Redesigning a minibinder for a Bacillota acyltransferase

The binder covers a largely hydrophobic surface near the N-terminus of an acyltransferase from Bacillota. This surface is mostly helical and rich in phenylalanine, methionine and isoleucine, with a few polar side chains and some neighbouring loop residues. All structures and outcomes here are computed, and none comes from an experiment.

Target sequence: MRKIKLFQLMFFSNIKLMFIKFLNLNSVSYNYLSFINPKLKINIIGKRAKLTIGKKARIESGGSLRVSNGYISLGDFVDFKENTVIEANKGTVKIGNSVFLNRNCSIISCERIEIGEGTSLGANVLIYDHDHIYVREGSQPWNEIKSSPVIIGKNVWIGANTVILRGTKIGDNAVIAAGSVIKGEIPSHTLAYQERNTVFKEIS

Starting binder, 81 residues: SKEDEIELAILKALHQFYKDFTKFNKKKKKKYDKKDKAAGGKDPVIKLTVIIFQLLTDFAKNMFVQVGMLIDALEAEMAAQ

Predicted structure:
Amino acid sequence: MRKIKLFQLMFFSNIKLMFIKFLNLNSVSYNYLSFINPKLKINIIGKRAKLTIGKKARIESGGSLRVSNGYISLGDFVDFKENTVIEANKGTVKIGNSVFLNRNCSIISCERIEIGEGTSLGANVLIYDHDHIYVREGSQPWNEIKSSPVIIGKNVWIGANTVILRGTKIGDNAVIAAGSVIKGEIPSHTLAYQERNTVFKEIS
Amino acid sequence: SKEDEIELAILKALHQFYKDFTKFNKKKKKKYDKKDKAAGGKDPVIKLTVIIFQLLTDFAKNMFVQVGMLIDALEAEMAAQ
């Protein structure tokens, strides 16, 4: 009975969203045609926190959506696979329509991250708009943060195991090769890749 | 198949249930909207009750729509056999 199993998932998805909406009446907006896996962690913290989920979103289990006095905006037809993490800590994450996140992607903002419509991320892509700054004095030496917005254009393809560092800007229709560490500006319609050589040394 | 017929019957029963549940919650919301107006919008218990019935109405409408989509999908699969 495959349809009954789908009903059960839809039921618990809607129960979860109704409960979160009840606890956060003015902070959460979602479309009921969307599927949010019941095991997804959703945390809305602080009076300024806002979460918006567009229509026909699909978000799988194992990850989290966390908003701490920030804003997460998910467009229509987004498709997030298992274990995706999106976090806005006094920052904004704006994800355009039809964005695809493969498994284990992390998008964590302390200022602003934007991902344009139709962009696809391979598995294990990490996007941060900030760094923790070491301050030798005090009890919390890594507590200071430096941030710069990350702006990813429309119809970008980001290969698996890529790290996007703070301040990165990627133009529309760019392609980022798998395993990249990206900072700075990538022009539109450009393939970016980072050549590597394998060195062999006998260990005996 | 017999399994498909049983599954279809269950989905149709759920569909009817959420149809009735939507009507029930809408009616209750209308009742408490009137009570809220009669209280001049100043009774917090009445205001909360209106919100609860609105949330239940939205939930029931969503389940009604989604179960309807599952019925359509199953009927299409059965017709293709």

The binder's first helix lies against target M1, I4 and F7, and its second runs along the surface from target F22 to target K3. Residues belong to the binder unless marked as the target's. Each mutant is made from, and compared with, the parent sequence, meaning the best design so far.

Mutant 1. I10K/M63R/L70I changes I10, which touches target M1 and I4; M63, which lies against target F7, M10, F11 and N14; and L70, which meets target K3, L6, F7 and M10. Predicted affinity is sharply down. No reliable binding arrangement emerges. Placing positive charges against hydrophobic surface is a likely cost, though the changes cannot be judged separately.

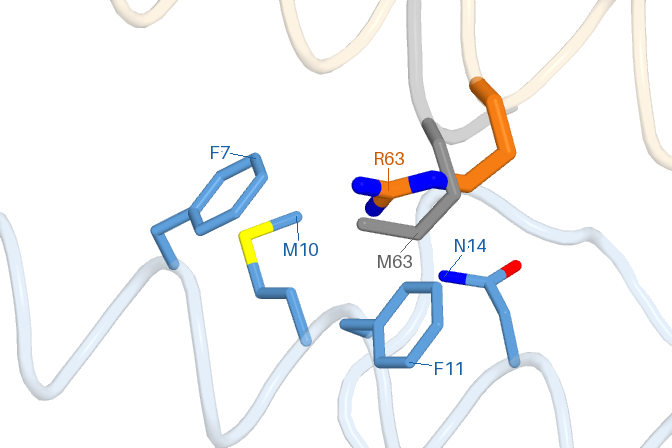
M63R near target F7, M10, F11 and N14, with the old side chain gray, the new one orange and target residues blue. Throughout, dashed lines are the polar contacts of just the one model drawn; only those that persist from model to model count as bonds in the text.

Mutant 2. I6M/L55V replaces I6, a neighbour of target M1, and L55, which spans target M18, K21 and F22. In comparison to the parent sequence, this binder shows a predicted loss of affinity. M6 makes no lasting contact, and V55 keeps target M18 and F22 but loses target K21. Valine may be too short to cover this patch, and the loss at target M1 may also matter.

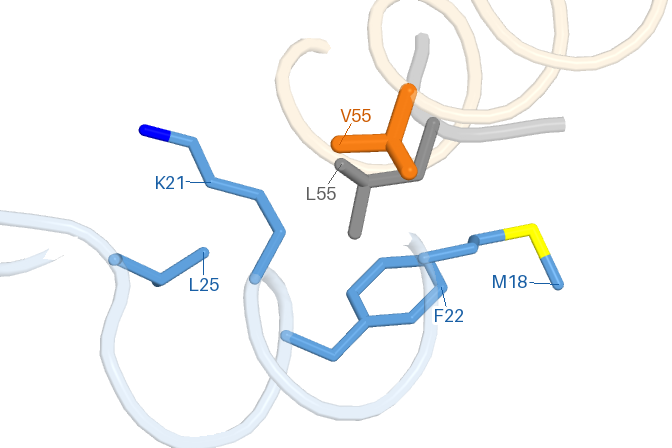
L55V with target M18, K21, F22 and L25.

Mutant 3. E3L/N62D alters E3, which only grazes target M1, and N62, which touches and hydrogen-bonds to both target N14 and the backbone-bearing loop at target Y32. This binder is predicted to underperform the parent sequence badly. The model cannot place it with confidence. Aspartate lacks the amide group with which asparagine donates hydrogen bonds, and its charge is costly to bury, so N62D is the likelier cause.

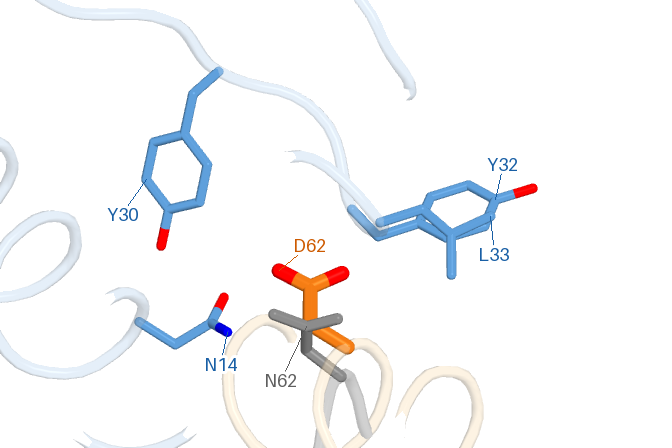
N62D with target N14, Y30, Y32 and L33.

Mutant 4. E3Q/I51Q/F59N changes the peripheral E3, the I51 that touches target L25, and F59, whose ring covers target F11, N14, I15 and M18. The changes render the binder less potent in the prediction. Q3 has no persistent contact, while Q51 still reaches target L25. N59 hydrogen-bonds to the backbone of target N14 and touches target M18, but gives up target F11 and I15; L55 also loses target M18. The new hydrogen bond probably cannot repay the lost hydrophobic burial.

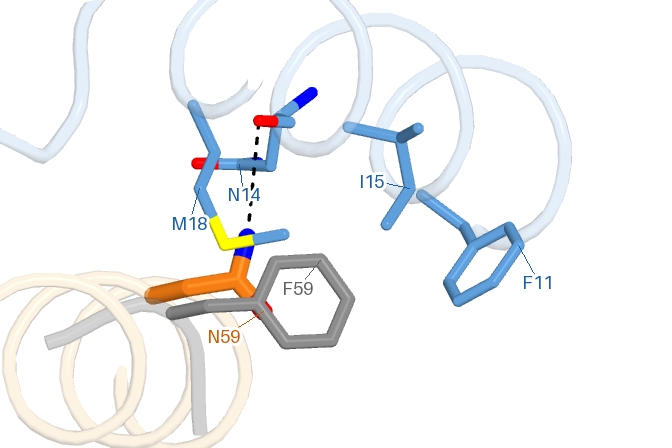
F59N with target F11, N14, I15 and M18.

Mutant 5. M63P/Q66T replaces M63, set among target F7, M10, F11 and N14, and Q66, which touches target M10 and hydrogen-bonds to target N14. The complex is predicted to bind far less tightly than the parent's. Its geometry is left unresolved. Proline cannot donate a backbone hydrogen bond and probably distorts the second helix, while threonine has less reach than glutamine.

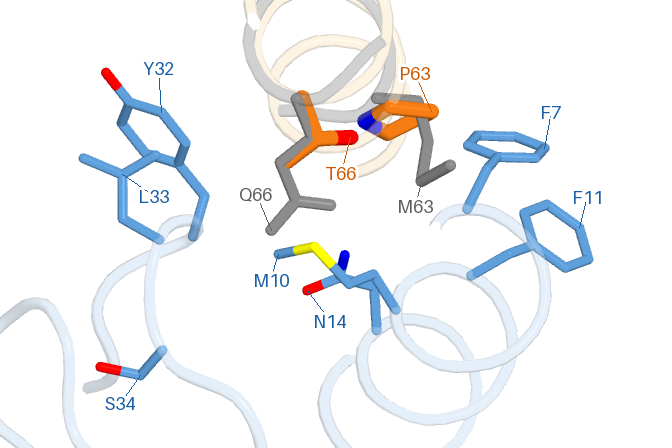
M63P/Q66T with target F7, M10, F11, N14 and Y32.

Mutant 6. Y18F/M63E changes Y18, which rests against target F7, and M63, which contacts target F7, M10, F11 and N14. The predicted effect on binding is favorable, and this becomes the parent sequence. F18 reaches target F11 as well as target F7. E63 keeps target F11 and hydrogen-bonds to target N14, a partnership that N62 and Q66 both lose. Q66 gains target Y32, and I52 replaces L48 against target F22. Removing the tyrosine hydroxyl may let the ring settle among the target's phenylalanines, and glutamate may suit the polar target N14, but neither change is tested alone.

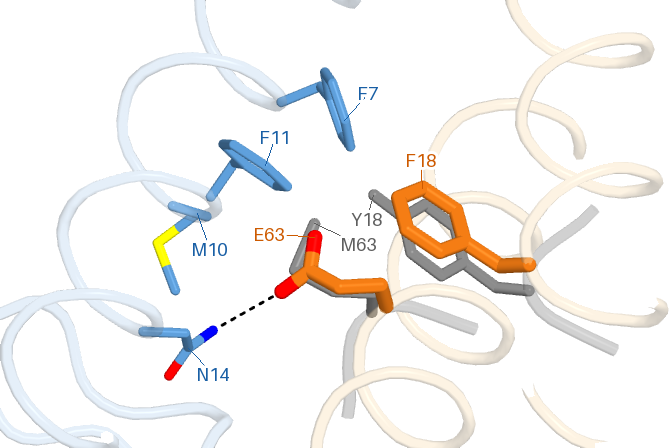
Y18F/M63E with target F7, M10, F11 and N14.

Mutant 7. L14I/A38K/A73Q alters L14, which touches target F7; A38, which has no regular target contact; and A73, which just brushes target K3. Predicted affinity falls steeply. I14 retains target F7, K38 stays clear of the target, and Q73 hydrogen-bonds to target K3. L48 regains target F22 and Q66 loses its packing against target Y32. These small shifts do not explain so large a drop.

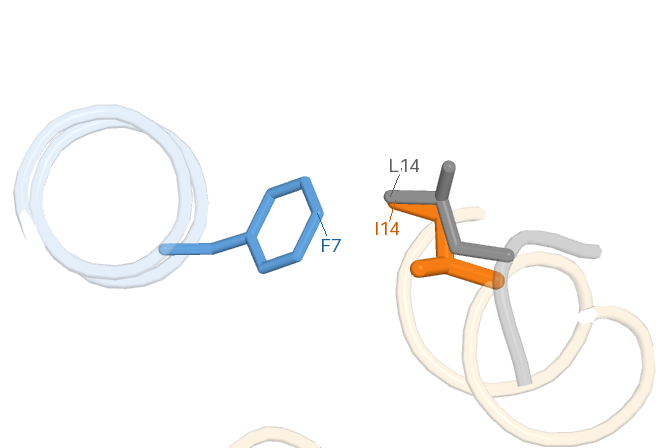
L14I with target F7.

Mutant 8. L14R/I52V/L70V replaces L14 at target F7, I52 at target F22, and L70 at target K3, L6 and F7. Compared with the parent sequence, the binder shows a large predicted loss of affinity. No trustworthy complex is found. Arginine brings charge to the ring of target F7 while both valines shorten hydrophobic contacts, which together probably weaken both ends of the interface.

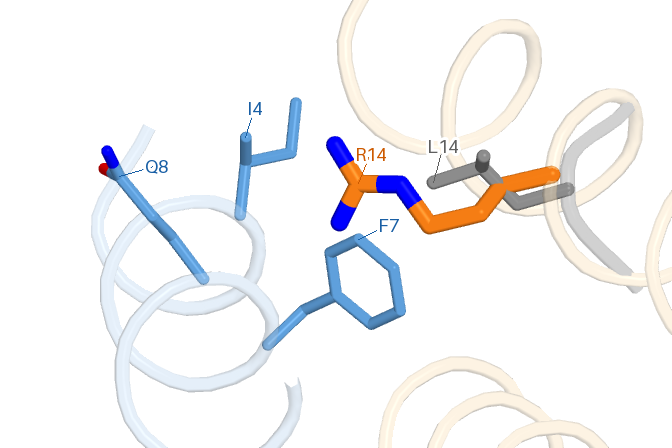
L14R laid onto the parent's pose, with target I4, F7 and Q8.

Mutant 9. H15L/E63M changes H15, which does not consistently touch the target, and E63, which contacts target F11 and hydrogen-bonds to target N14. This binder is expected to underperform the parent sequence. L15 also stays off the target, while M63 covers target F7, M10, F11 and N14. N62 recovers its hydrogen bond to target N14, L48 gains target F22 and L55 gains target K21, but Q66 loses its packing against target Y32. Broader contact is evidently no guarantee; losing E63's hydrogen bond may matter in this setting, or H15L may act indirectly.

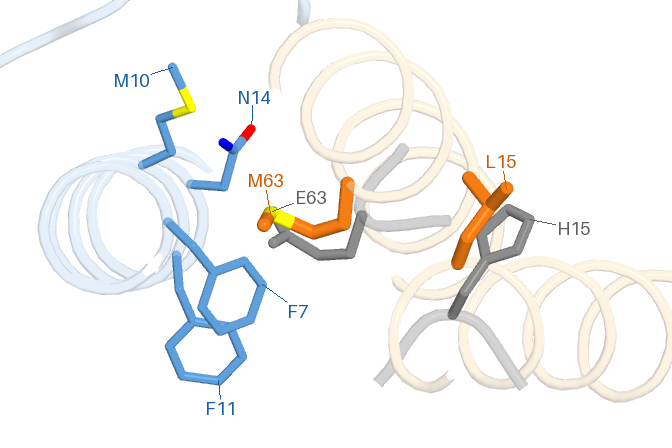
H15L/E63M with target F7, M10, F11 and N14.

Mutant 10. E63M/Q66E replaces E63, at target F11 and N14, and Q66, which touches target M10 and Y32 and hydrogen-bonds to the latter's backbone. The changes make the binder less potent in the model. M63 again covers target F7, M10, F11 and N14. E66 keeps target M10 and hydrogen-bonds to target N14, as does N62, but leaves target Y32. L70 gains target M10, and L48 takes over from I52 at target F22. As in mutant 9, methionine returns while position 66 loses packing against target Y32, so either could be responsible, as could the charge beside target M10.

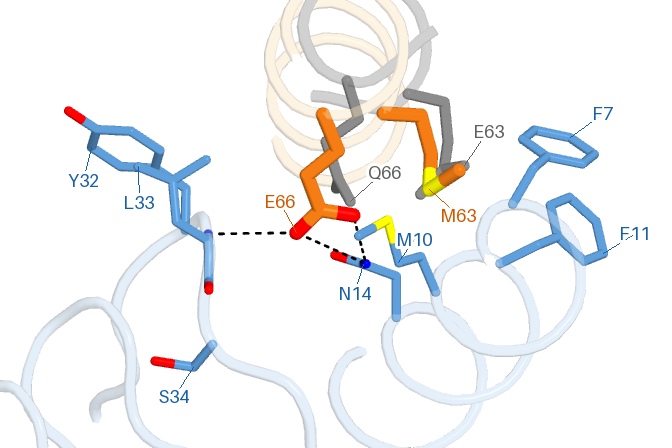
E63M/Q66E with target F7, M10, F11, N14 and Y32.

Mutant 11. E3Q/I10A/A73I changes E3, now hydrogen-bonded to the backbone of target M1; I10, which touches target M1 and I4; and A73, at the fringe of target K3. The complex is predicted to bind much less tightly than the parent's. The binder has no dependable placement. Alanine probably leaves a gap beside target M1 and I4, though the other changes may contribute.

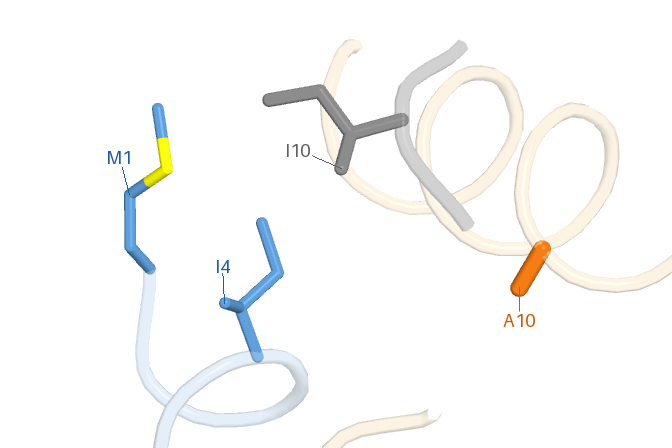
I10A laid onto the parent's pose, with target M1 and I4.

Mutant 12. E7Q/L55K/L70V alters E7, which touches target M1, K3 and I4 and hydrogen-bonds to the backbone of target R2, K3 and I4. It also replaces L55 at target F22, and L70 at target K3, L6 and F7. The predicted effect is strongly unfavorable. The binder adopts a different pose: Q7 meets target M10 and the backbone of target Y32, V70 meets target L33, and K55 has no stable partner. Glutamate is well suited to capping the exposed backbone NH groups at the start of a helix, so losing its charge, along with hydrophobic bulk elsewhere, may release the original arrangement.

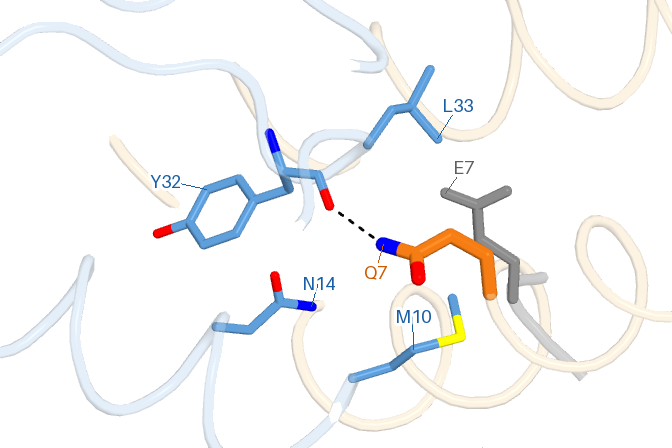
E7Q with the old binder laid onto the new pose, beside target M10, N14, Y32 and L33.

Mutant 13. L14I/V65E/Q66L changes L14 at target F7, V65 at target Y32, and Q66, which touches target M10 and Y32 and hydrogen-bonds to the latter's backbone. Predicted affinity is up, and this mutant becomes the parent sequence. I14 keeps target F7, E65 touches and hydrogen-bonds to target Y32, and L66 lies against target M10 and Y32. L48 regains target F22. Leucine plausibly suits this nonpolar patch, while glutamate supplies a polar partner for the tyrosine. L14I also appeared in mutant 7, so it is tolerated here without being shown to help.

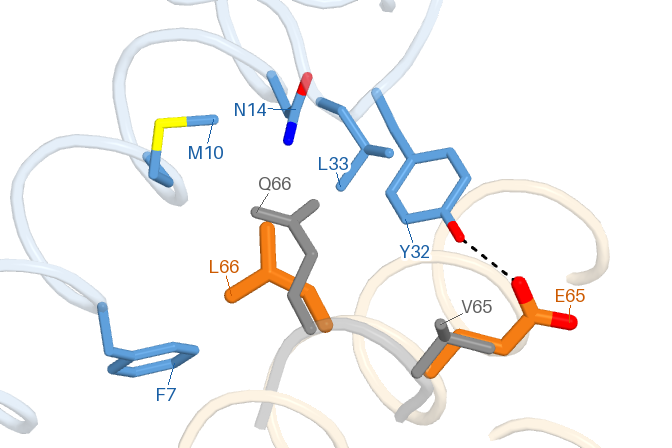
V65E/Q66L with target F7, M10, N14, Y32 and L33.

Mutant 14. E7K/I10L/L74M replaces E7, which caps the backbone of target R2, K3 and I4; I10, against target M1 and I4; and L74, which scarcely reaches target K3. Relative to the parent sequence, the binder shows a severe predicted loss of affinity. No convincing docked structure results. Lysine's ammonium group cannot accept the capping hydrogen bonds and may be repelled by target R2 and K3, making E7K the main suspect.

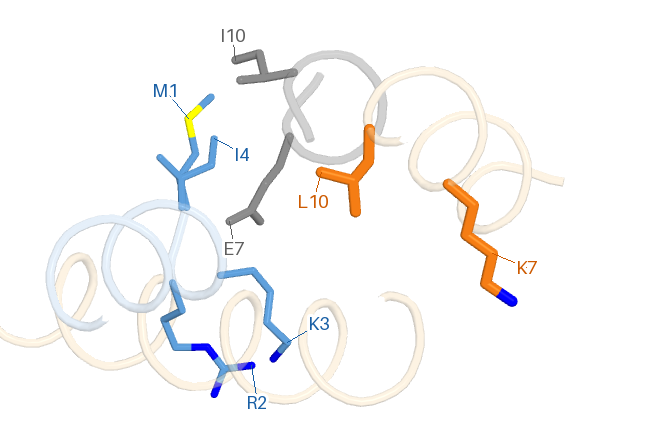
E7K/I10L laid onto the parent's pose, with target M1, R2, K3 and I4.

Mutant 15. L55F/E63M changes L55, which now touches only target F22, and E63, at target F11 and N14. This binder is predicted to outbind the parent sequence and takes its place. F55 spreads across target M18, K21, F22 and L25, and M63 contacts target F7, F11 and N14. L66 gains target F7, I51 moves from target L25 to target F22, and L56 loses target M18. The ring probably fills a patch that smaller side chains cover incompletely. Since E63M also featured in mutants 9 and 10, L55F is the likelier source of the gain, although methionine may fit better beside the new L66.

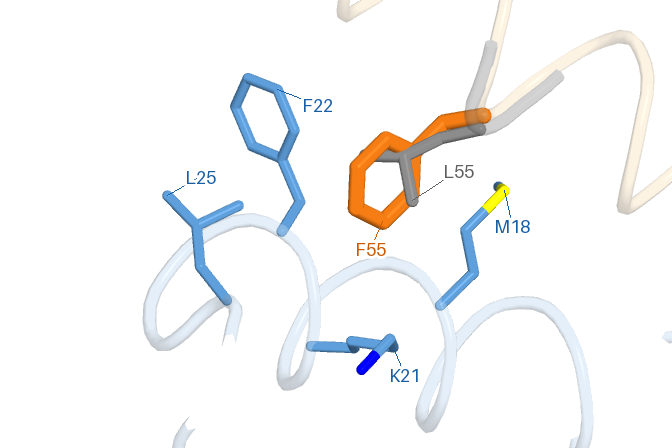
L55F with target M18, K21, F22 and L25.

Mutant 16. I52R/F59L replaces I52, against target F22, and F59, over target F11, N14, I15 and M18. The changes render the binder far less potent in the prediction. The model settles on no credible complex. Arginine probably fits poorly in the hydrophobic cluster around target F22, and leucine offers less surface than the ring it replaces.

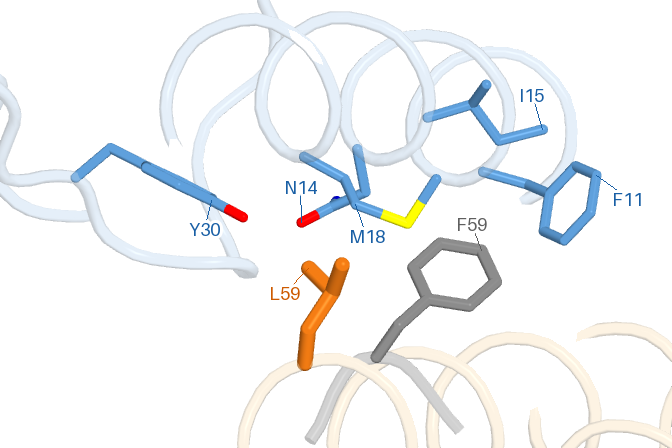
F59L with target F11, N14, I15, M18 and Y30.

The best design overall is mutant 15, which has a confidently modelled interface and is predicted to bind far better than the starting binder. It carries L14I/Y18F/L55F/V65E/Q66L, with position 63 back at its original methionine.

Final sequence: SKEDEIELAILKAIHQFFKDFTKFNKKKKKKYDKKDKAAGGKDPVIKLTVIIFQFLTDFAKNMFELVGMLIDALEAEMAAQ

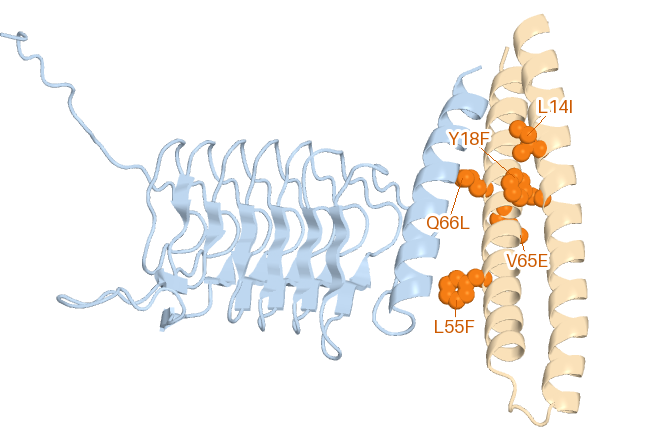
The final complex, with the target pale blue, the binder pale orange and side chains that differ from the start as orange spheres.

The predictions favor a long hydrophobic face with a few well-placed acidic residues, though every mutant combines changes and individual preferences remain inferences. At the target's N-terminus, they favor E7 capping the backbone, I10 against target M1 and I4, and E77 forming a salt bridge with target K3. Around target F7, M10 and F11, they favor nonpolar side chains: leucine or isoleucine at 14, phenylalanine at 18, and leucine at 66 and 70. Position 63 accommodates methionine or glutamate, depending on the accompanying changes. Target Y32 is served by N62, E65 and L66. Farther along, aromatic rings at 55 and 59 cover the stretch from target F11 to target L25, supported by L48, I51 and I52 around target F22.

The predictions disfavor positive charges on the hydrophobic face, loss of the glutamate at 7, aspartate at 62, proline within the second helix, and smaller side chains at 10, 55, 59 or 70. An added hydrogen bond appears to be a poor exchange for broad hydrophobic contact with this target.